# A nanobody against copper ion binding protein

The target is copper ion binding protein, with this sequence: MTQSVSSTVLLSVDGMGCGSCVAKIEKTANAVEGVSTVSVDLAKKQASIGFSAPADAAAIAKAIDAAGYETKILG

The starting nanobody, numbered sequentially along its chain, is: QVQLQESGGGLVQPGGSLRLSCAASGFTVRNDALSWVRQAPGEGREWVSYISRFYDNTYYARSVKGRFTIARDNVKNTLYLLMDSLKSDDTAVYYCARITAPADGYGADIHWGQGTQVTVSS

Folding the sequences together gives this model.
Amino acid sequence: MTQSVSSTVLLSVDGMGCGSCVAKIEKTANAVEGVSTVSVDLAKKQASIGFSAPADAAAIAKAIDAAGYETKILG
Amino acid sequence: QVQLQESGGGLVQPGGSLRLSCAASGFTVRNDALSWVRQAPGEGREWVSYISRFYDNTYYARSVKGRFTIARDNVKNTLYLLMDSLKSDDTAVYYCARITAPADGYGADIHWGQGTQVTVSS
């Protein structure tokens, strides 16, 4: 197991139209230092991301948005 | 040609405020994600603030959240960074950046401005 999860953020992620988008979102989120879990729900266009320091919700959302998937922090 | 020109930097005392501007040409600021990134002497570039391309969702680095505000002006084709409560460790060259996703799938393409110096010292 990787790092234990100390925080979770739910993001809406616009632009998910295909299965390869899930992989790109997962790869992008996992590249942020401190991210440990990524769960993408293609039907809801949402991602649930578990993380600990140094990551924070803003850095994760920004990274996914920069990769081309408009992102909003839901909670 | 995509060009970004920053202005508004200068010398300010701790606790002071500045507004940086980034005038864009060759693209419309309305349609792209935009970011401010800074580089302090002897350090790498650190993202500061980010605004999303369609819904203007804004994100801030932990070190500046609550003190800085990113804003897009579609009429003037200009990006702003409003900086309040400035501290000495905010001293850096500040760059505007246009962020685009490459067509081939991974990463991001970044177009950088020339930079504007901000110095916070008493």

Nothing here has been measured: the structures and the effects on binding are all computed predictions.

## The CDR2 face

The first variant makes the change Y59E in the binder's CDR2, and the predicted effect is strongly negative. In the parent sequence, the tyrosine rests against target residues A58, A61, K62 and I73 and hydrogen-bonds to the backbone of T71. With glutamate, no reliable binding arrangement emerges. The likely problem is that a broad ring gives way to a charged group, which is costly to bury against nonpolar side chains.

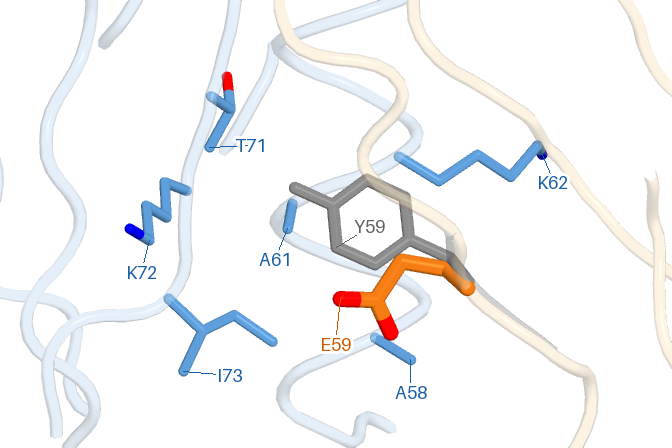
Y59E is laid onto the parent's pose, with the old side chain in gray, the new one in orange, and target residues including A58, A61, K62 and I73 in blue. These views use one predicted model apiece and draw its polar contacts as dashes; the text goes by what most predictions agree on, which may be fewer bonds.

R53L, also in CDR2, is predicted to be highly deleterious. The arginine only grazes target D65, A66, G68 and E70, yet the leucine variant cannot be placed on the target with any certainty. Such light contacts do not explain so large a loss, although a positive charge may be useful near the acidic D65 and E70.

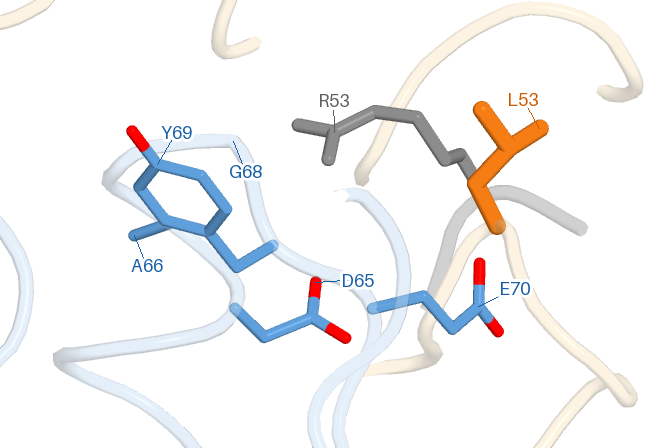
R53L is superimposed on the parent's pose near target D65, A66, G68 and E70.

The Y59H variant is expected to be a much weaker binder. Histidine keeps an aromatic ring where tyrosine meets target A58, A61, K62 and I73, but no convincing complex results. Its ring is smaller and more polar, which suggests that aromatic character alone is not enough for this patch.

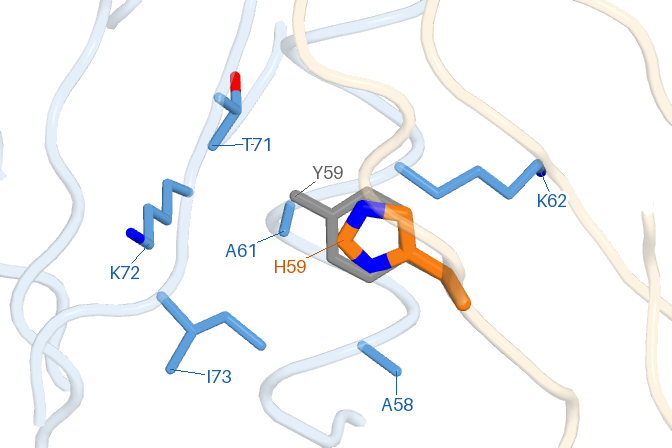
Y59H is overlaid on the parent's pose beside target A58, A61, K62 and I73.

Y59T is predicted to destabilize the complex severely, and the variant's position on the target is uncertain. Threonine has a hydroxyl, as tyrosine does, but it is short and branches close to the backbone. It probably cannot span the space between target A61 and K62, on a helix, and I73, on a strand.

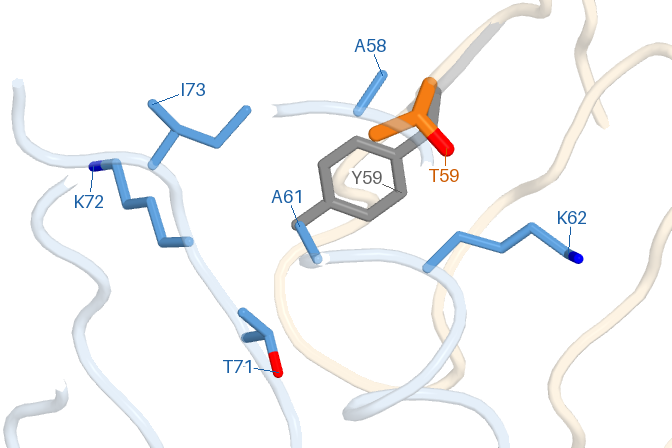
Y59T is placed in the parent's pose among target A61, K62, T71 and I73.

Elsewhere in CDR2, S52R is expected to hurt binding greatly. The small serine forms a hydrogen bond with target E70, whereas the arginine variant has no dependable fit. Arginine could in principle pair with that glutamate, but the backbone of binder F54 and Y55 already lies against it, so there may be no room for a long side chain.

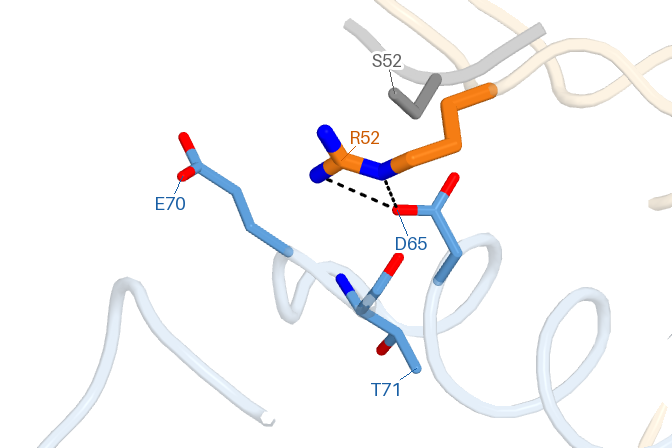
S52R is shown with target D65, E70 and T71.

For N57G, in the same loop, the predicted effect is sharply negative. The asparagine hydrogen-bonds to the backbone of target T71 and leans against K72, tying CDR2 to a strand of the target. The glycine variant yields no trustworthy complex. Removing the side chain presumably forfeits these interactions, and the added flexibility may also loosen the loop.

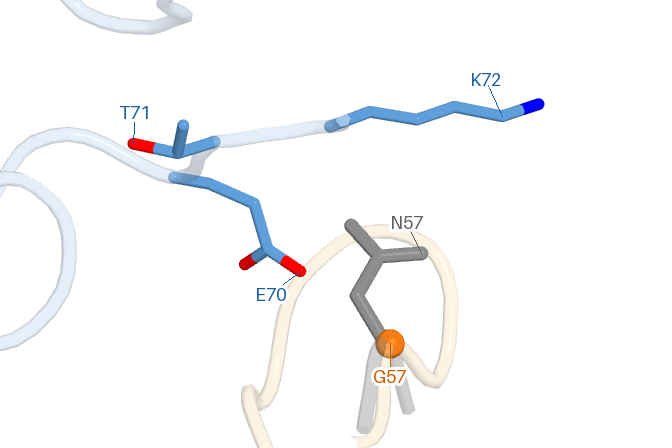
N57G is laid onto the parent's pose next to target E70, T71 and K72.

Y59F, still made from the starting sequence, is predicted to be beneficial. Phenylalanine stays against target A61, K62 and I73, while giving up the hydrogen bond to T71 and the contact with A58. The binder's framework residue W47 now reaches A58 instead. Taken with the other changes at position 59, this suggests that the large nonpolar ring is what counts, and that the hydroxyl's bond may not repay the cost of taking it out of water. This variant becomes the parent sequence.

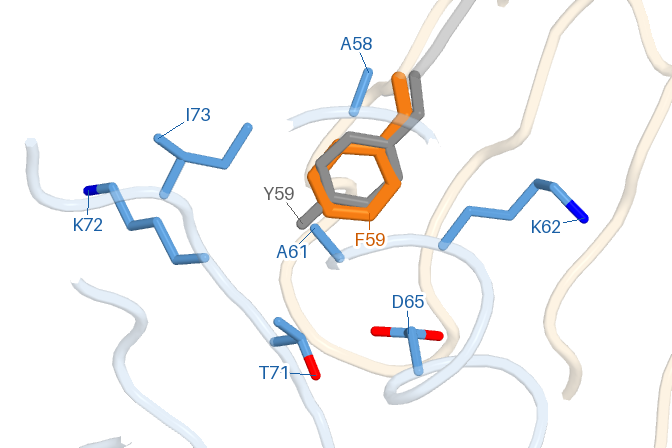
Y59F is shown among target A58, A61, K62, D65, T71 and I73.

## CDR3 and CDR2 along the target's helix and strand

A108V, in the binder's CDR3, is predicted to be neutral. Alanine already sits against target A66, on the helix, and valine does the same. The extra methyl groups find no new partner and seem to add little in this setting. The parent sequence keeps its alanine.

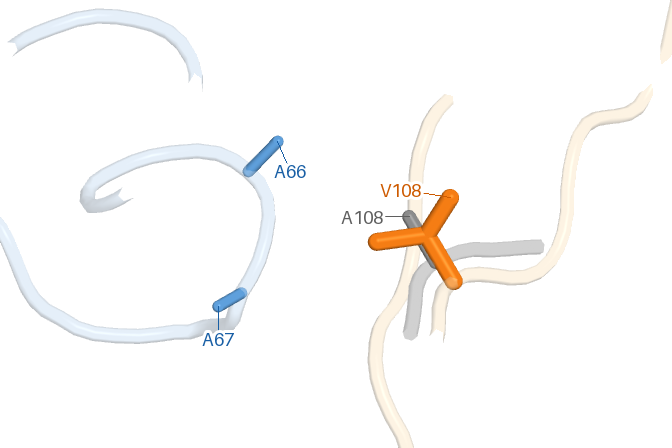
A108V is shown beside target A66 and A67.

The CDR2 variant N57S is expected to be a weaker binder than the parent sequence. Serine preserves the hydrogen bond to the backbone of target T71 but loses asparagine's contact with K72. Nearby, binder F54 no longer rests against target E70. The hydrogen bond therefore appears to be only part of what asparagine offers, with its greater reach also supporting the local fit.

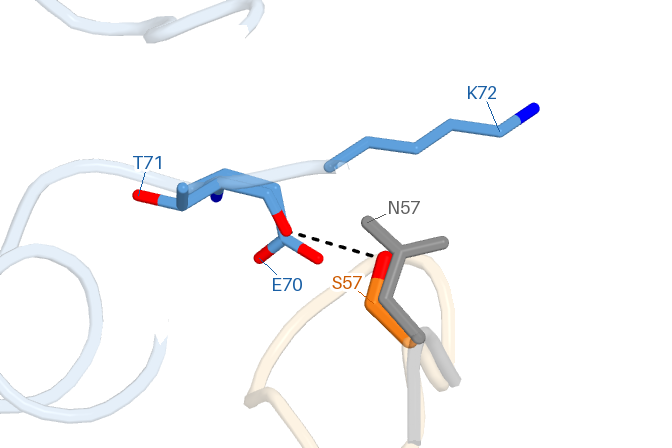
N57S is shown with target E70, T71 and K72.

F59D is predicted to destabilize the complex greatly. The phenyl ring covers target A61, K62 and I73, and with aspartate in its place no credible binding mode remains. A short, charged side chain is probably ill suited to this largely nonpolar surface, in line with the result for glutamate. The parent sequence retains F59.

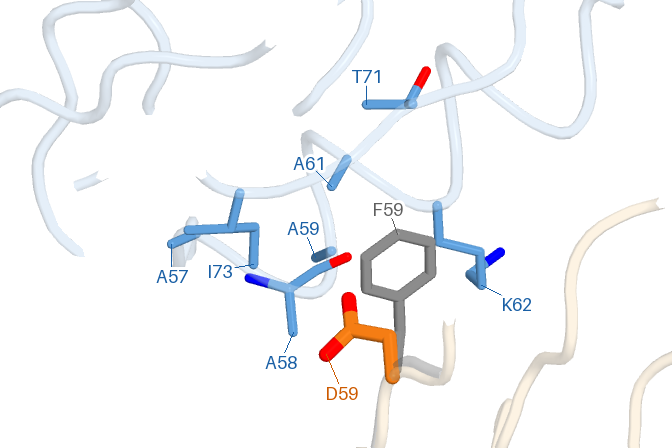
F59D is superimposed on the parent's pose near target A58, A61, K62 and I73.

## The CDR1 and CDR3 loops

The change D32A, in CDR1, is expected to help binding. Neither aspartate nor alanine makes lasting contact with the target from this position, but binder A101, in CDR3, gains a contact with target A67. The benefit thus looks indirect. Removing a charged side chain may let CDR3 settle differently, though the contacts do not establish a mechanism. The parent sequence now carries D32A as well as Y59F.

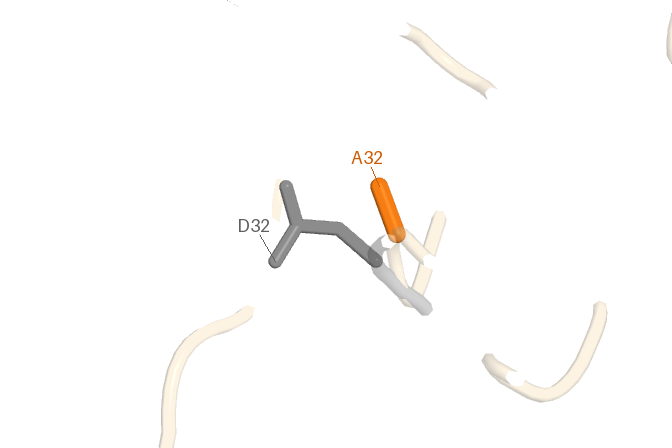
D32A is shown with no target residue close enough to be drawn.

G105R, in CDR3, leaves predicted binding about the same. Glycine hydrogen-bonds to target K24 through its backbone, and arginine keeps that bond without adding a steady contact of its own. A backbone interaction need not depend on the side chain, which may be why so large a difference in size is tolerated. The change is not carried forward.

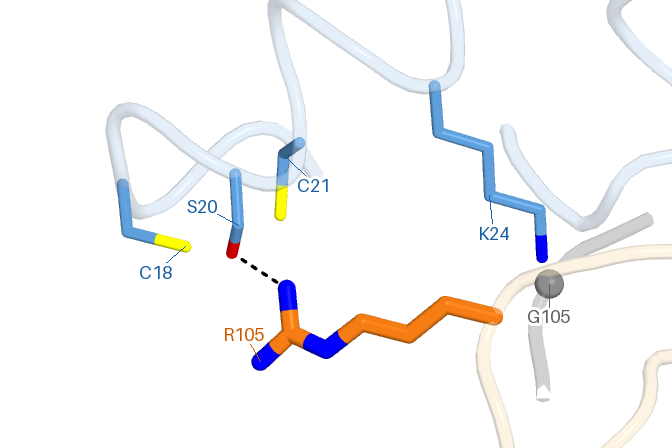
G105R is shown near target C18, S20, C21 and K24.

## Around target residues D65 to K72

Back in CDR2, the predicted effect of S52G is strongly negative. Glycine lacks the hydroxyl that serine offers to target E70, and the variant finds no well-defined place on the target. Since both arginine and glycine fare badly here, the position seems to need a side chain that is compact and also able to hydrogen-bond.

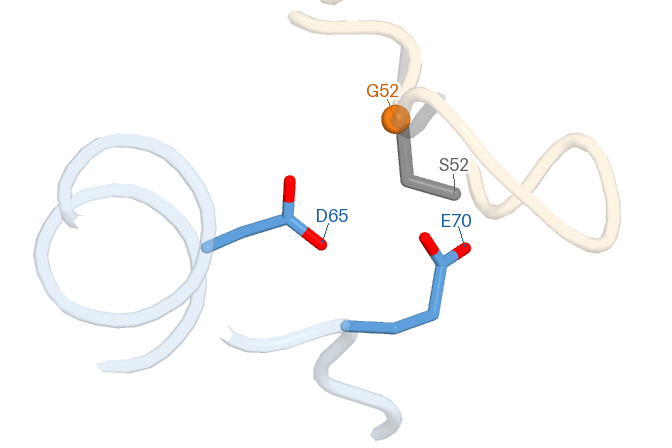
S52G is overlaid on the parent's pose beside target D65 and E70.

N57S, now made in the parent sequence containing D32A, is predicted to be highly deleterious. Serine again keeps the bond to the backbone of target T71 and loses touch with K72, while the packing of binder F54 against target E70 disappears. This time binder Y55 comes into contact with K72, evidently without making up the loss. The contacts do not show why the penalty is larger in this background.

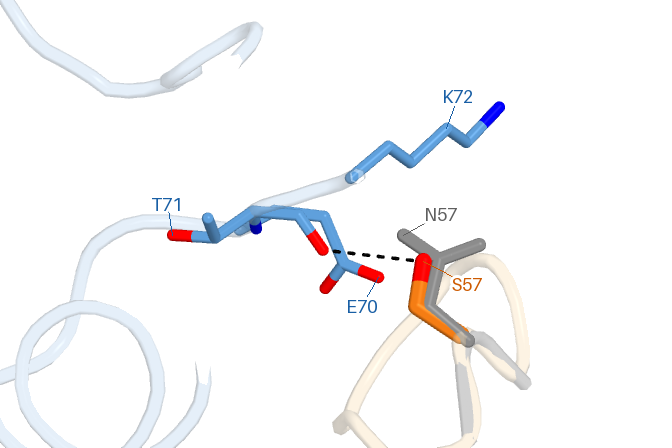
N57S is shown alongside target E70, T71 and K72.

A108V, likewise repeated in the presence of D32A, is predicted to stabilize the complex. In this parent sequence the CDR3 alanine only brushes target A66, and the larger valine makes firm contact. The earlier parent, in which the change is neutral, already has that contact with alanine. A plausible reading is that D32A shifts CDR3 enough to leave a small gap for valine to fill. A108V joins the parent sequence.

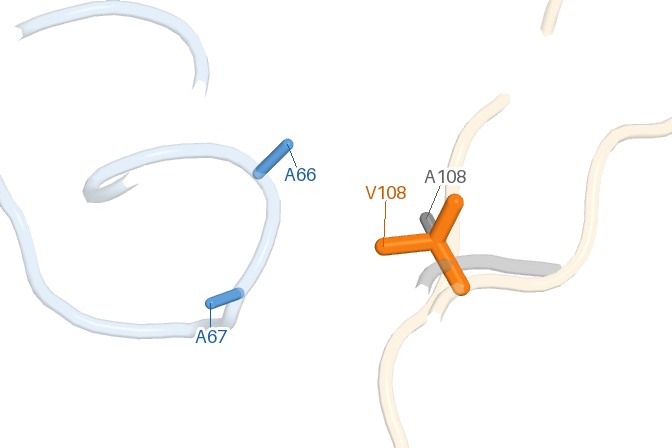
A108V is shown next to target A66 and A67.

Y50W, in CDR2, is expected to give a far weaker binder. The tyrosine lies along target K62, D65 and A66, hydrogen-bonding to the D65 side chain and to the backbone of D65 and A66. With tryptophan, the model offers no reliable complex. The bulkier ring has no hydroxyl and probably cannot reproduce this close polar fit against the helix, so Y50 stays.

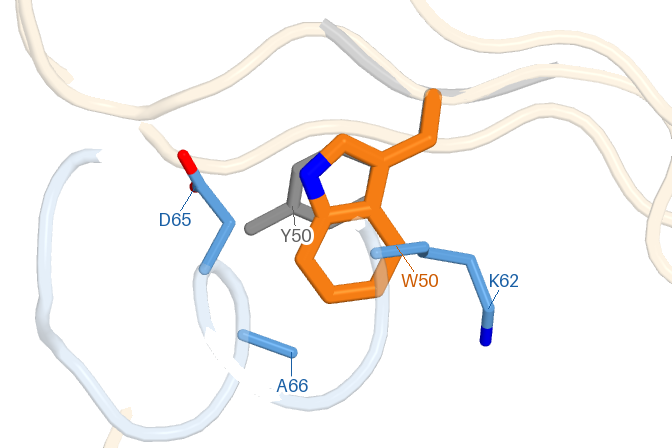
Y50W is laid onto the parent's pose beside target K62, D65 and A66.

## The whole interface

The best design of the series combines D32A, Y59F and A108V, and is expected to be a much stronger binder than the starting nanobody. Its sequence is: QVQLQESGGGLVQPGGSLRLSCAASGFTVRNAALSWVRQAPGEGREWVSYISRFYDNTFYARSVKGRFTIARDNVKNTLYLLMDSLKSDDTAVYYCARITAPADGYGVDIHWGQGTQVTVSS

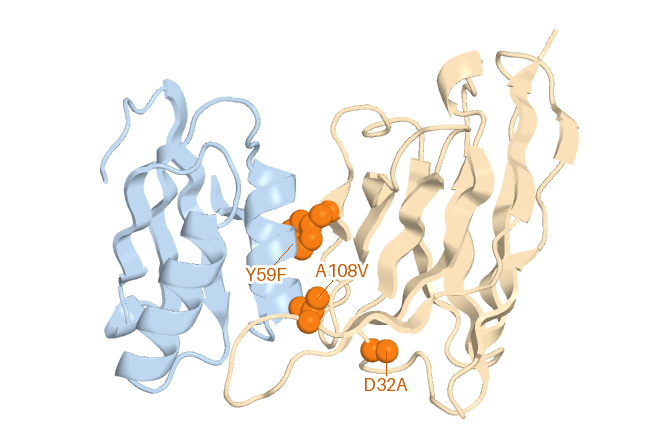
The final complex is shown with the target in pale blue, the binder in pale orange, and the side chains changed by D32A, Y59F and A108V as orange spheres.

The predictions favor a binder whose CDR2 bridges the target's helix, around A61 to A66, and its strand, from E70 to I73. Binder position 59 calls for a large nonpolar ring, with phenylalanine preferred to tyrosine. Around it, the favored residues make closely fitted polar contacts: Y50 with target D65 and A66, S52 with E70, and N57 with T71 while also reaching K72. Binder R53 is also worth keeping, and in the final model it forms a salt bridge with target D65.

The binder's framework and CDR3 extend this modelled interface. W47 covers target A58, A59 and K62, R62 pairs with target D56, and Y106 lies against target K24 and K27, although no variant tests these residues. Alanine is favored over aspartate at binder position 32 and, with it in place, valine at 108 against target A66. Position 105 binds through its backbone and accepts either glycine or arginine.

The changes to avoid, according to the predictions, lie in CDR2: acidic or smaller polar residues at 59, tryptophan at 50, arginine or glycine at 52, leucine at 53, and a shortened side chain at 57.